# Side-chain substitutions in a nanobody designed against an ATP synthase subunit

The starting design is a 125-residue nanobody that sits against the strands and neighbouring loops of an ATP synthase subunit from *Ketogulonicigenium vulgare*, possibly represented here by a single domain.

Target sequence: MWAGDGNRSLEVRVSFDRLYAYKPEVLLSLAAVDSAREQNLRYDLRVKDVDTNGFTIHFATWSDTRISLATVSWFAFGTAQ

Starting design: QVQLVESGGGSVQAGGSLRLSCAASGSTLRNYVVGWFRQAPGKEREGVAALVPSFGLTYYADSVKGRFTVSLDNAKNTVYLQMNSLKPEDTALYYCAAVRFTPNQEVDDDSYDYWGQGTQVTVSA

Predicted starting complex, target first:
């Protein structure tokens, strides 16, 4: 996210260590962010593609925003297999 | 270590309301994921609702969504389950359970370390 300009995004797949019987609920939190002093902080943090095996973190920014670090915490809960 | 004691169960007619309490001692529930579970005779235990105090978030099973509300009274270290518009199929033994909240955690109905004794809810037609 630090390099470039305009619309930029990352996706990170997280695999569960356990097996859920059904698609669990997943919550995300931005635990830390380090952005450049001279530009506005802009971000969109979403969970995507939740299934019984994992989920995808989608982290996006746009315009002249520069982000050097973002730490995302997550939490999943659901029914055991 | 936390000890959990449920109360507030009883008999009620369909359409009625009950409020269950889960009083905790030994540790503050703010640092825990708290879940409500129920088990009807001849059925598997199922999760009903959960509260994640650190995120300020609640979760409900589809069968109770819109009818049940979970909340925390931090001062009393007590979690409540408000059950409205009760149906005969809500009849079950209700348990509260807790597990310490940690970041990047996977929780299911086998994850909870601390359990109350259960309180019976009976809904008559």
């Amino acid at each position: 996210m630090w390099a470039g300009d305009g619309n930029r995004s990352l996706e990170v797949r997280v695999s569960f260590d356990r097996l859920y019987a059904y698609k669990p609920e997943v919550l995300l939190s931005l635990a830390a962010v380090d952005s450049a002093r001279e530009q506005n902080l802009r971000y969109d943090l979403r969970v995507k593609d939740v299934d019984t095996n994992g989920f995808t973190i989608h982290f996006a920014t746009w315009s002249d925003t520069r982000i050097s670090l973002a730490t995302v915490s997550w939490f999943a809960f659901g029914t055991a297999q | 270590q936390v000890q959990l004691v449920e109360s507030g169960g009883g008999s009620v007619q369909a359409g009625g309301s009950l409020r269950l309490s889960c009083a905790a001692s030994g540790s503050t529930l703010r640092n825990y994921v708290v879940g409500w579970f129920r088990q009807a005779p001849g059925k598997e235990r199922e999760g009903v609702a959960a509260l994640v105090p650190s995120f300020g978030l609640t979760y409900y099973a589809d069968s109770v969504k819109g009818r049940f509300t979970v909340s925390l009274d931090n001062a009393k270290n007590t979690v409540y389950l408000q059950m409205n518009s009760l149906k005969p199929e809500d009849t079950a033994l209700y348990y509260c359970a807790a597990v310490r909240f940690t970041p990047n955690q996977e929780v299911d109905d086998d994850s909870y370390d601390y359990w109350g004794q259960g309180t019976q809810v009976t809904v008559s037609a």

Numbering is sequential along each chain and follows no antibody convention. The binder's third complementarity-determining region (CDR3) runs alongside a target strand, with Asn104, Gln105 and Val107 hydrogen bonding to the target backbone from Trp74 to Gly78. Binder Glu106 and Asp108 meet the target loop bearing Asp17 and Arg18, while CDR2 lies over a largely hydrophobic patch formed by target Leu27, Phe75 and Phe77.

All structures and changes in binding described here are computed, not measured. Each trial modifies the best binder so far, called the working design, and is judged against it.

## 1. Val52→Ala

In the Val52→Ala variant, predicted recognition of the target is intact. The smaller CDR2 side chain still meets target Phe75, and binder Phe55 and Leu57 now touch that ring too, perhaps compensating. Binder Gln105 loses its backbone hydrogen bond to target Trp74. With no net gain, valine stays.

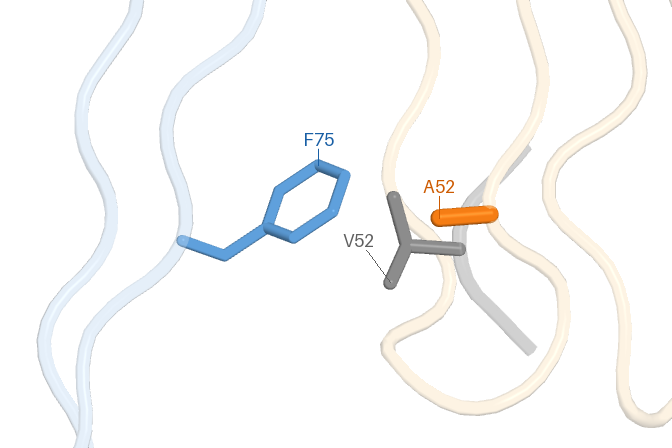
Val52→Ala beside target Phe75, with the old side chain gray, the new one orange and the target blue. Dashes in these pictures mark polar contacts in a single prediction; a bond that most other predictions lack is treated as absent in the text.

## 2. Leu57→Thr

As a variant of the working design, Leu57→Thr is predicted to be about equally effective, and is not retained. This CDR2 leucine only grazes target Leu27, whereas threonine rests against it. New contacts elsewhere, including a salt bridge from binder Glu106 to target Arg18, bring no evident benefit.

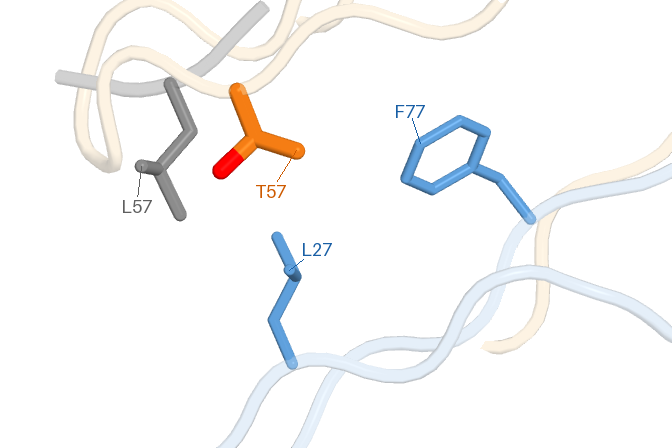
Leu57→Thr with target Leu27 and Phe77.

## 3. Gln105→Lys

Once Gln105→Lys is introduced, the nanobody is expected to bind more loosely. Glutamine lies against target Phe75 and pairs its backbone with target Trp74 and Ala76. The variant cannot be placed reliably, so the cause is uncertain, although a charge beside that ring may be unfavourable. Glutamine stays.

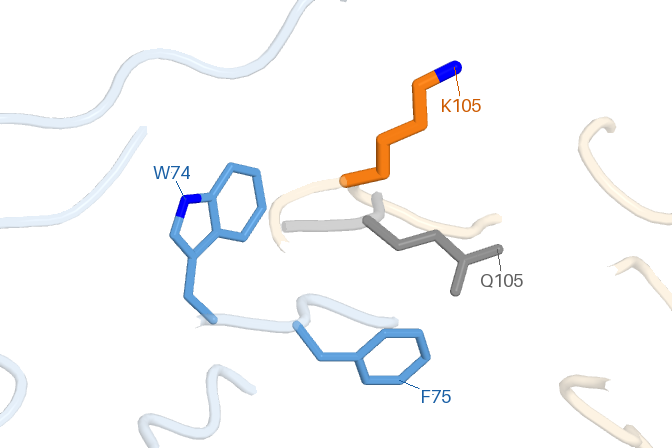
Gln105→Lys with target Trp74 and Phe75.

## 4. Glu106→Gln

What Glu106→Gln produces is tighter predicted binding, and the variant becomes the working design. Glutamate hydrogen bonds to the backbone of target Asp17 and Arg18, but brings its negative charge close to that of Asp17. Glutamine, similar in size but neutral, preserves those bonds and also reaches target Tyr20. Relief of charge repulsion is the likely explanation.

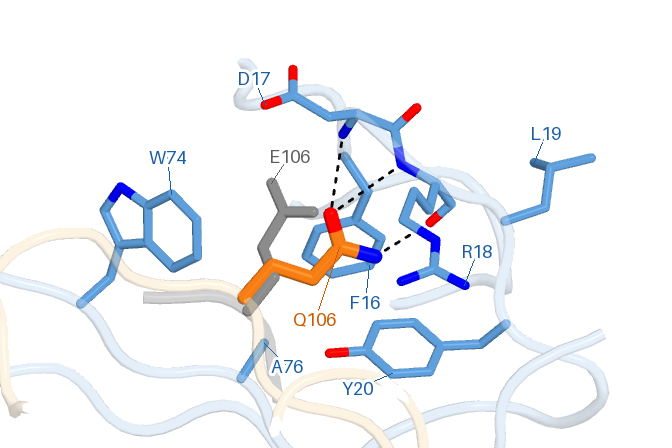
Glu106→Gln among target Phe16, Asp17, Arg18, Tyr20 and Trp74.

## 5. Asn104→Glu

The computed affinity conferred by Asn104→Glu trails that of the working design, so asparagine remains. It nestles against target Trp74, hydrogen bonding to both its backbone and its side chain. Glutamate is longer and lacks the amide donor, which may disrupt this arrangement, though the variant's position is uncertain.

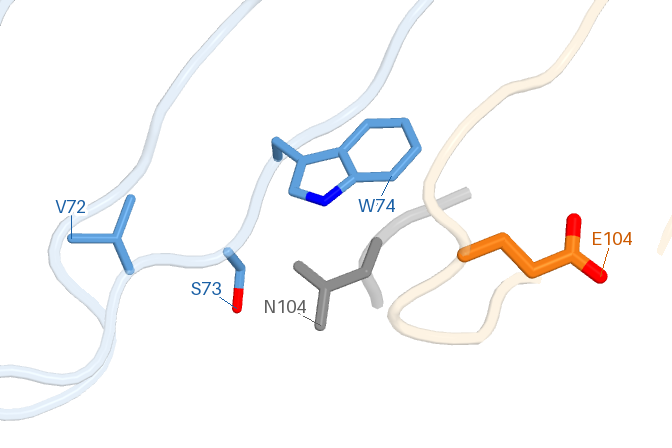
Asn104→Glu, laid onto the earlier design's pose, with target Val72, Ser73 and Trp74.

## 6. Leu57→Ile + Gln106→Asp + Asp110→Tyr

In the Leu57→Ile + Gln106→Asp + Asp110→Tyr variant, modelled recognition is poorer, and the set is discarded. Isoleucine keeps the contact with target Leu27, and tyrosine engages target Ala80 more fully. Aspartate at 106 forms a salt bridge with target Arg18 but restores negative charge beside target Asp17. That repulsion may contribute, although the substitutions' effects cannot be separated.

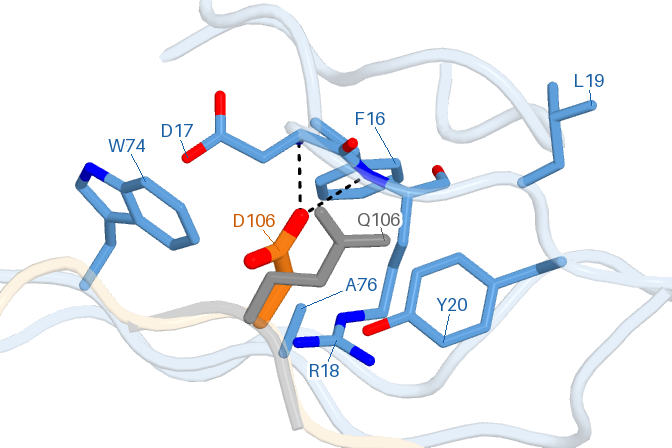
Gln106→Asp among target Phe16, Asp17, Arg18, Tyr20 and Trp74.

## 7. Val107→Phe

The Val107→Phe variant is predicted to be a far weaker binder and is dropped. Valine touches target Phe75 while its backbone bonds to target Tyr20, Ala76 and Gly78. No dependable placement emerges for the variant; a bulky ring plausibly cannot fit where the backbones approach so closely.

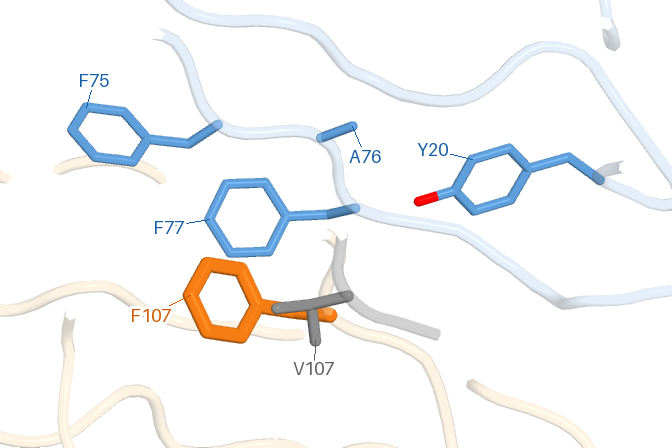
Val107→Phe with target Tyr20, Phe75, Ala76 and Phe77.

## 8. Leu57→Phe

Once Leu57→Phe is introduced, the nanobody is predicted to bind far more tightly. Leucine reaches only target Leu27, whereas phenylalanine also spans target Glu25, Phe75 and Phe77. Its broad ring probably covers more of the hydrophobic patch and complements the aromatic residues there. The substitution joins the working design.

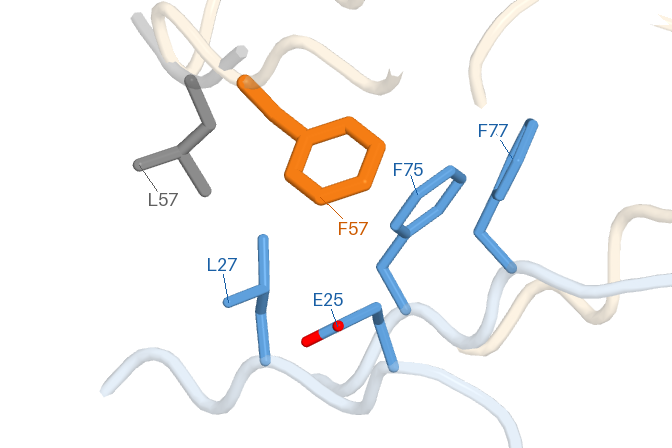
Leu57→Phe with target Glu25, Leu27, Phe75 and Phe77.

## 9. Gln105→Phe

Gln105→Phe produces weaker computed binding and is not kept. The backbone bond to target Ala76 survives, but the bond to target Trp74 and the contact with Phe75 disappear. Neighbouring binder Gln106 also loses its packing against that tryptophan, suggesting that the new ring disturbs the strand pairing.

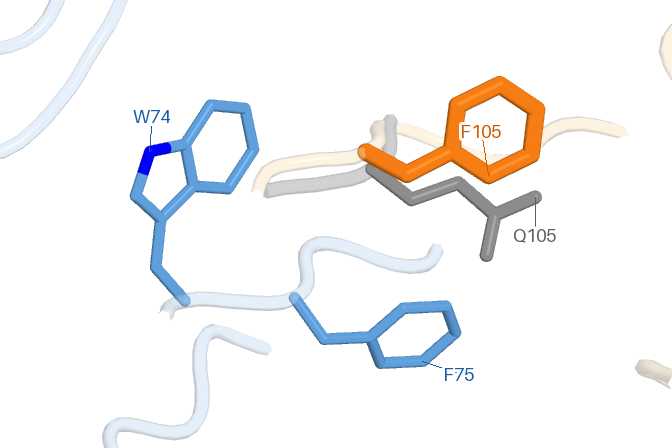
Gln105→Phe with target Trp74 and Phe75.

## 10. Ser54→Ala + Asp109→Glu + Asp110→Asn

The predicted affinity conferred by Ser54→Ala + Asp109→Glu + Asp110→Asn exceeds that of the working design, and all three are carried forward. The longer glutamate keeps the hydrogen bond to the backbone of target Ala80 and adds packing against target Thr79 and Ala80. Before and after, position 54 makes no lasting contact and position 110 only brushes the target.

Elsewhere, binder Phe55 gains target Leu28, while binder Asp108 loses contact with target Tyr20 and binder Ser111 its bond to target Arg18. The glutamate's reach may help, but no substitution can be credited alone.

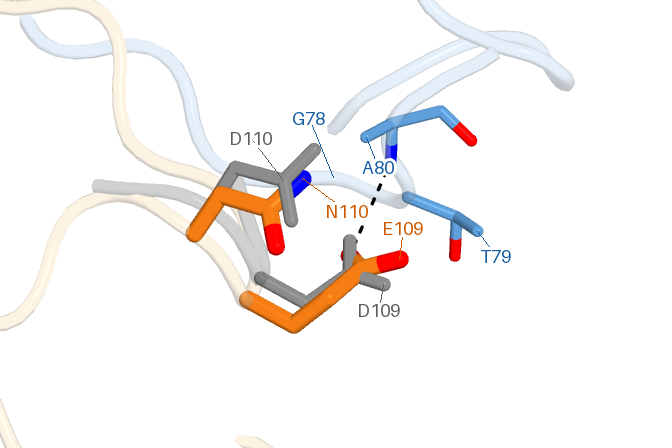
Asp109→Glu + Asp110→Asn with target Gly78, Thr79 and Ala80.

## 11. Asn104→Asp + Val107→Arg + Asp108→Glu

In the Asn104→Asp + Val107→Arg + Asp108→Glu variant, predicted recognition is far poorer, and none is retained. The original residues supply much of the strand pairing and a salt bridge to target Arg18. Crowding by arginine would agree with trial 7, but the changes come together and yield no trustworthy complex.

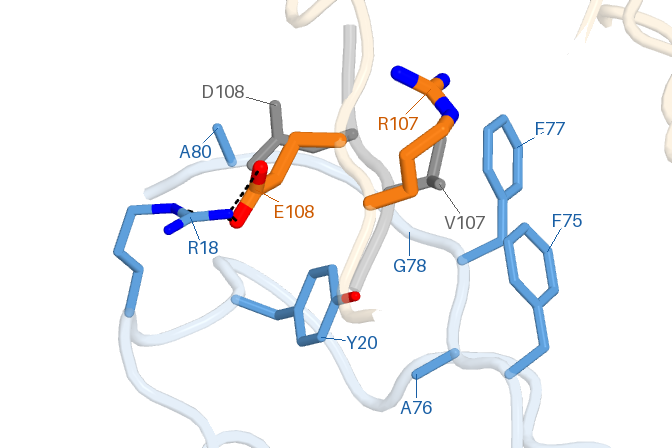
Val107→Arg + Asp108→Glu with target Arg18, Tyr20, Phe75, Phe77 and Ala80.

## 12. Phe57→Leu

As a variant of the working design, Phe57→Leu is a weaker binder in the model. Leucine touches target Phe75 but gives up target Glu25, Leu27 and Phe77, and binder Phe55 loses target Leu28. This reversal supports the value of a broad ring, and phenylalanine stays.

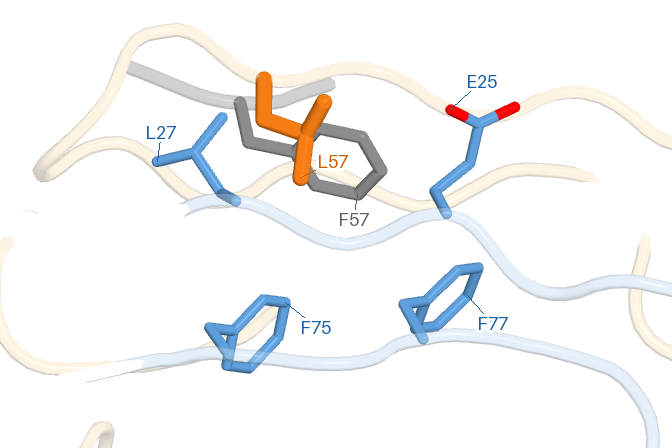
Phe57→Leu with target Glu25, Leu27, Phe75 and Phe77.

## 13. Phe101→Leu

With Phe101→Leu in place, the nanobody is expected to bind much as before. Either CDR3 side chain meets target Phe75, so aromaticity seems dispensable here. Binder Val33 and Val52 shift from target Phe75 to Phe77, which binder Ala50 no longer touches. The working design is unchanged.

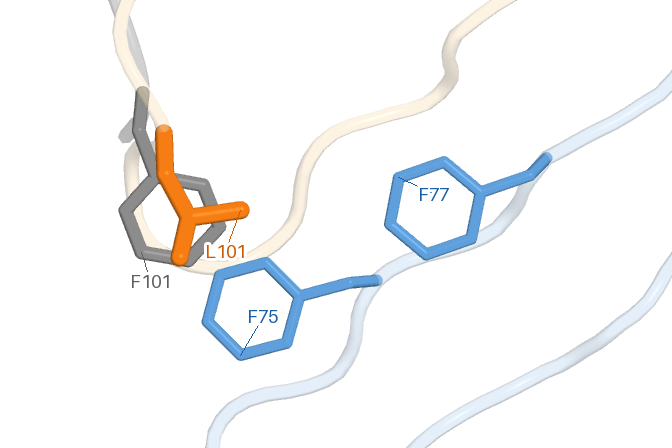
Phe101→Leu with target Phe75 and Phe77.

## 14. Phe55→Tyr

What Phe55→Tyr produces is essentially unaltered predicted binding. Both CDR2 rings lie across target Leu27, Leu28, Ser29 and Phe75. The added hydroxyl appears to be accommodated without finding a hydrogen-bond partner on the target, and phenylalanine is kept.

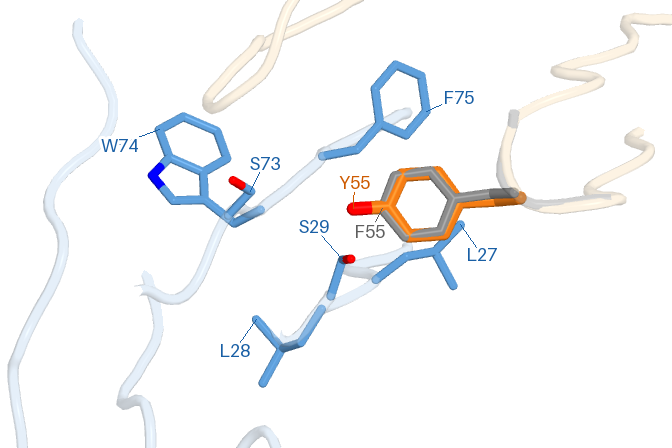
Phe55→Tyr with target Leu27, Leu28, Ser29 and Phe75.

## 15. Tyr59→Ile

The modelled affinity conferred by Tyr59→Ile falls below that of the working design, so tyrosine remains. Isoleucine still contacts target Phe77, but its CDR2 neighbour Phe57 no longer does. The tyrosine may therefore help to seat that neighbouring ring.

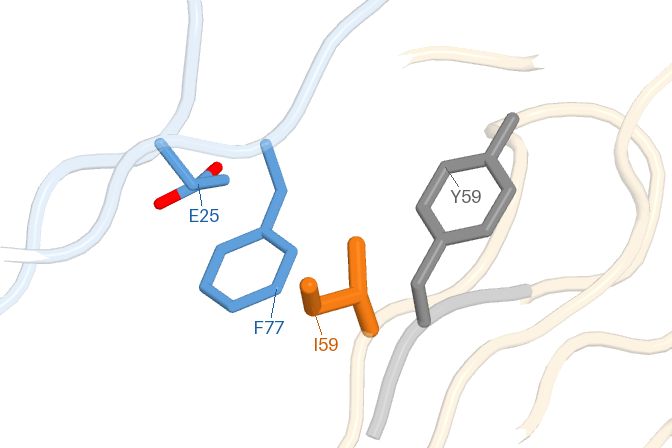
Tyr59→Ile with target Glu25 and Phe77.

## 16. Gln106→Glu

In the Gln106→Glu variant, computed recognition is poorer, and glutamine stays. Glutamate gains a salt bridge to target Arg18, yet loses target Tyr20 and again sits near target Asp17. Together with trials 4 and 6, this suggests that the salt bridge does not repay the cost of an acid here.

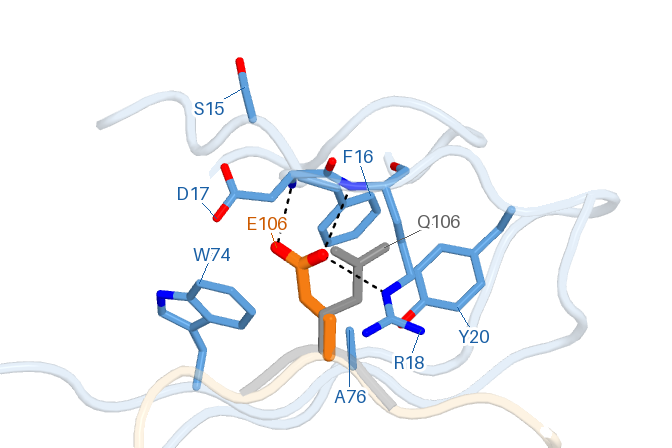
Gln106→Glu among target Phe16, Asp17, Arg18, Tyr20 and Trp74.

## 17. Tyr59→Arg + Phe101→Ile + Tyr112→Leu

The Tyr59→Arg + Phe101→Ile + Tyr112→Leu variant is predicted to be a weaker binder and is set aside. Arginine trades contact with target Phe77 for a salt bridge to target Glu25. Isoleucine still meets target Phe75, while position 112 loses its faint contact with target Phe77. Poorer aromatic coverage of that residue would fit trial 15, but no single cause is isolated.

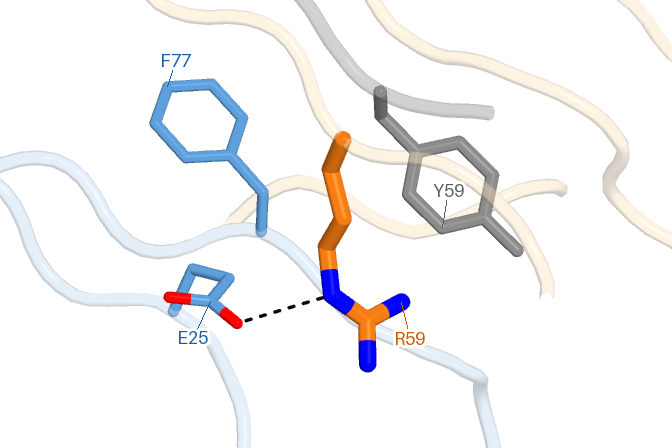
Tyr59→Arg with target Glu25 and Phe77.

## 18. Phe57→Tyr

Once Phe57→Tyr is made, the nanobody is predicted to bind about as before. Tyrosine preserves the contacts with target Glu25, Leu27 and Phe77, suggesting that the shared ring is what matters. The working design keeps phenylalanine.

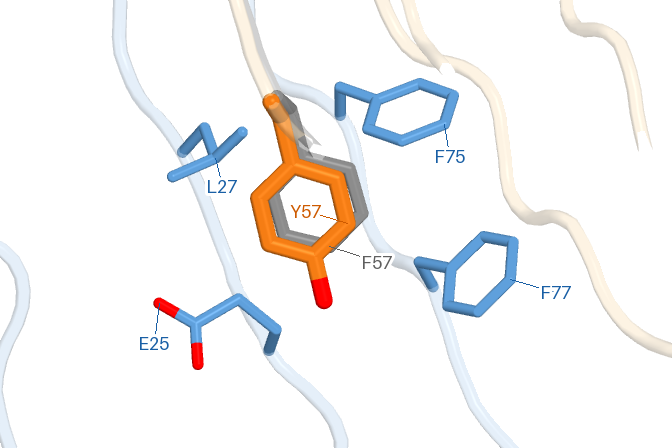
Phe57→Tyr with target Glu25, Leu27, Phe75 and Phe77.

## 19. Asp108→Lys

Asp108→Lys produces far weaker predicted binding and is rejected. Lysine touches target Tyr20 and Ala80, but the charge reversal removes the salt bridge to target Arg18 and probably introduces repulsion. Binder Gln106 also loses the bond from its own backbone to that arginine, and binder Glu109 its packing against target Ala80.

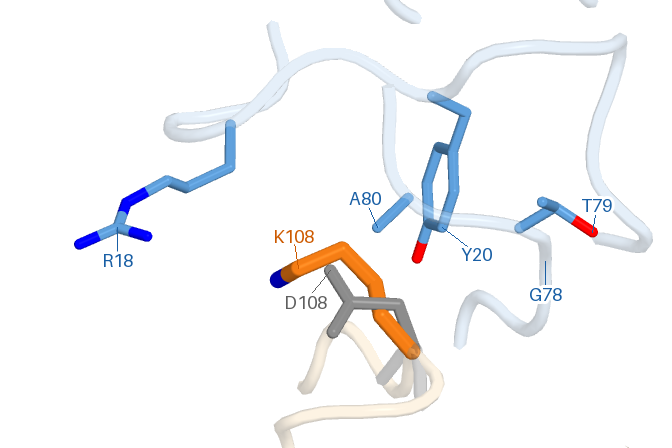
Asp108→Lys with target Arg18, Tyr20 and Ala80.

## The resulting design

The best design is the one reached in trial 10, carrying Ser54→Ala + Leu57→Phe + Glu106→Gln + Asp109→Glu + Asp110→Asn. Its interface is modelled with confidence, and it is predicted to bind far better than the starting design.

Final design: QVQLVESGGGSVQAGGSLRLSCAASGSTLRNYVVGWFRQAPGKEREGVAALVPAFGFTYYADSVKGRFTVSLDNAKNTVYLQMNSLKPEDTALYYCAAVRFTPNQQVDENSYDYWGQGTQVTVSA

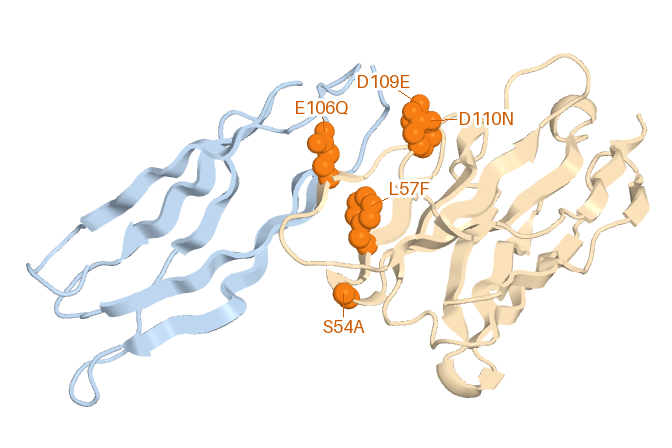
The final complex, with the target pale blue, the binder pale orange and side chains that differ from the start as orange spheres.

## What the predictions favour

The predictions favour a CDR3 that pairs with the target backbone from Trp74 to Gly78, using Asn104, Gln105 and a compact Val107. Glutamate at 104, lysine or phenylalanine at 105, and especially bulk at 107 are best avoided. Beside the target's Asp17–Arg18 loop, the preferred charge depends on position: binder residue 106 is better as a neutral amide than as an acid, whereas 108 favours aspartate, paired with target Arg18, strongly over lysine. Glutamate at 109 may help, though it is supported only in combination.

Over target Leu27, Phe75 and Phe77, the predictions favour an aromatic CDR2 surface, with phenylalanine or tyrosine at binder positions 55 and 57 and tyrosine at 59. Aliphatic replacements at 57 or 59 are disfavoured, while positions 52 and 101 tolerate the smaller hydrophobic side chains alanine and leucine, respectively.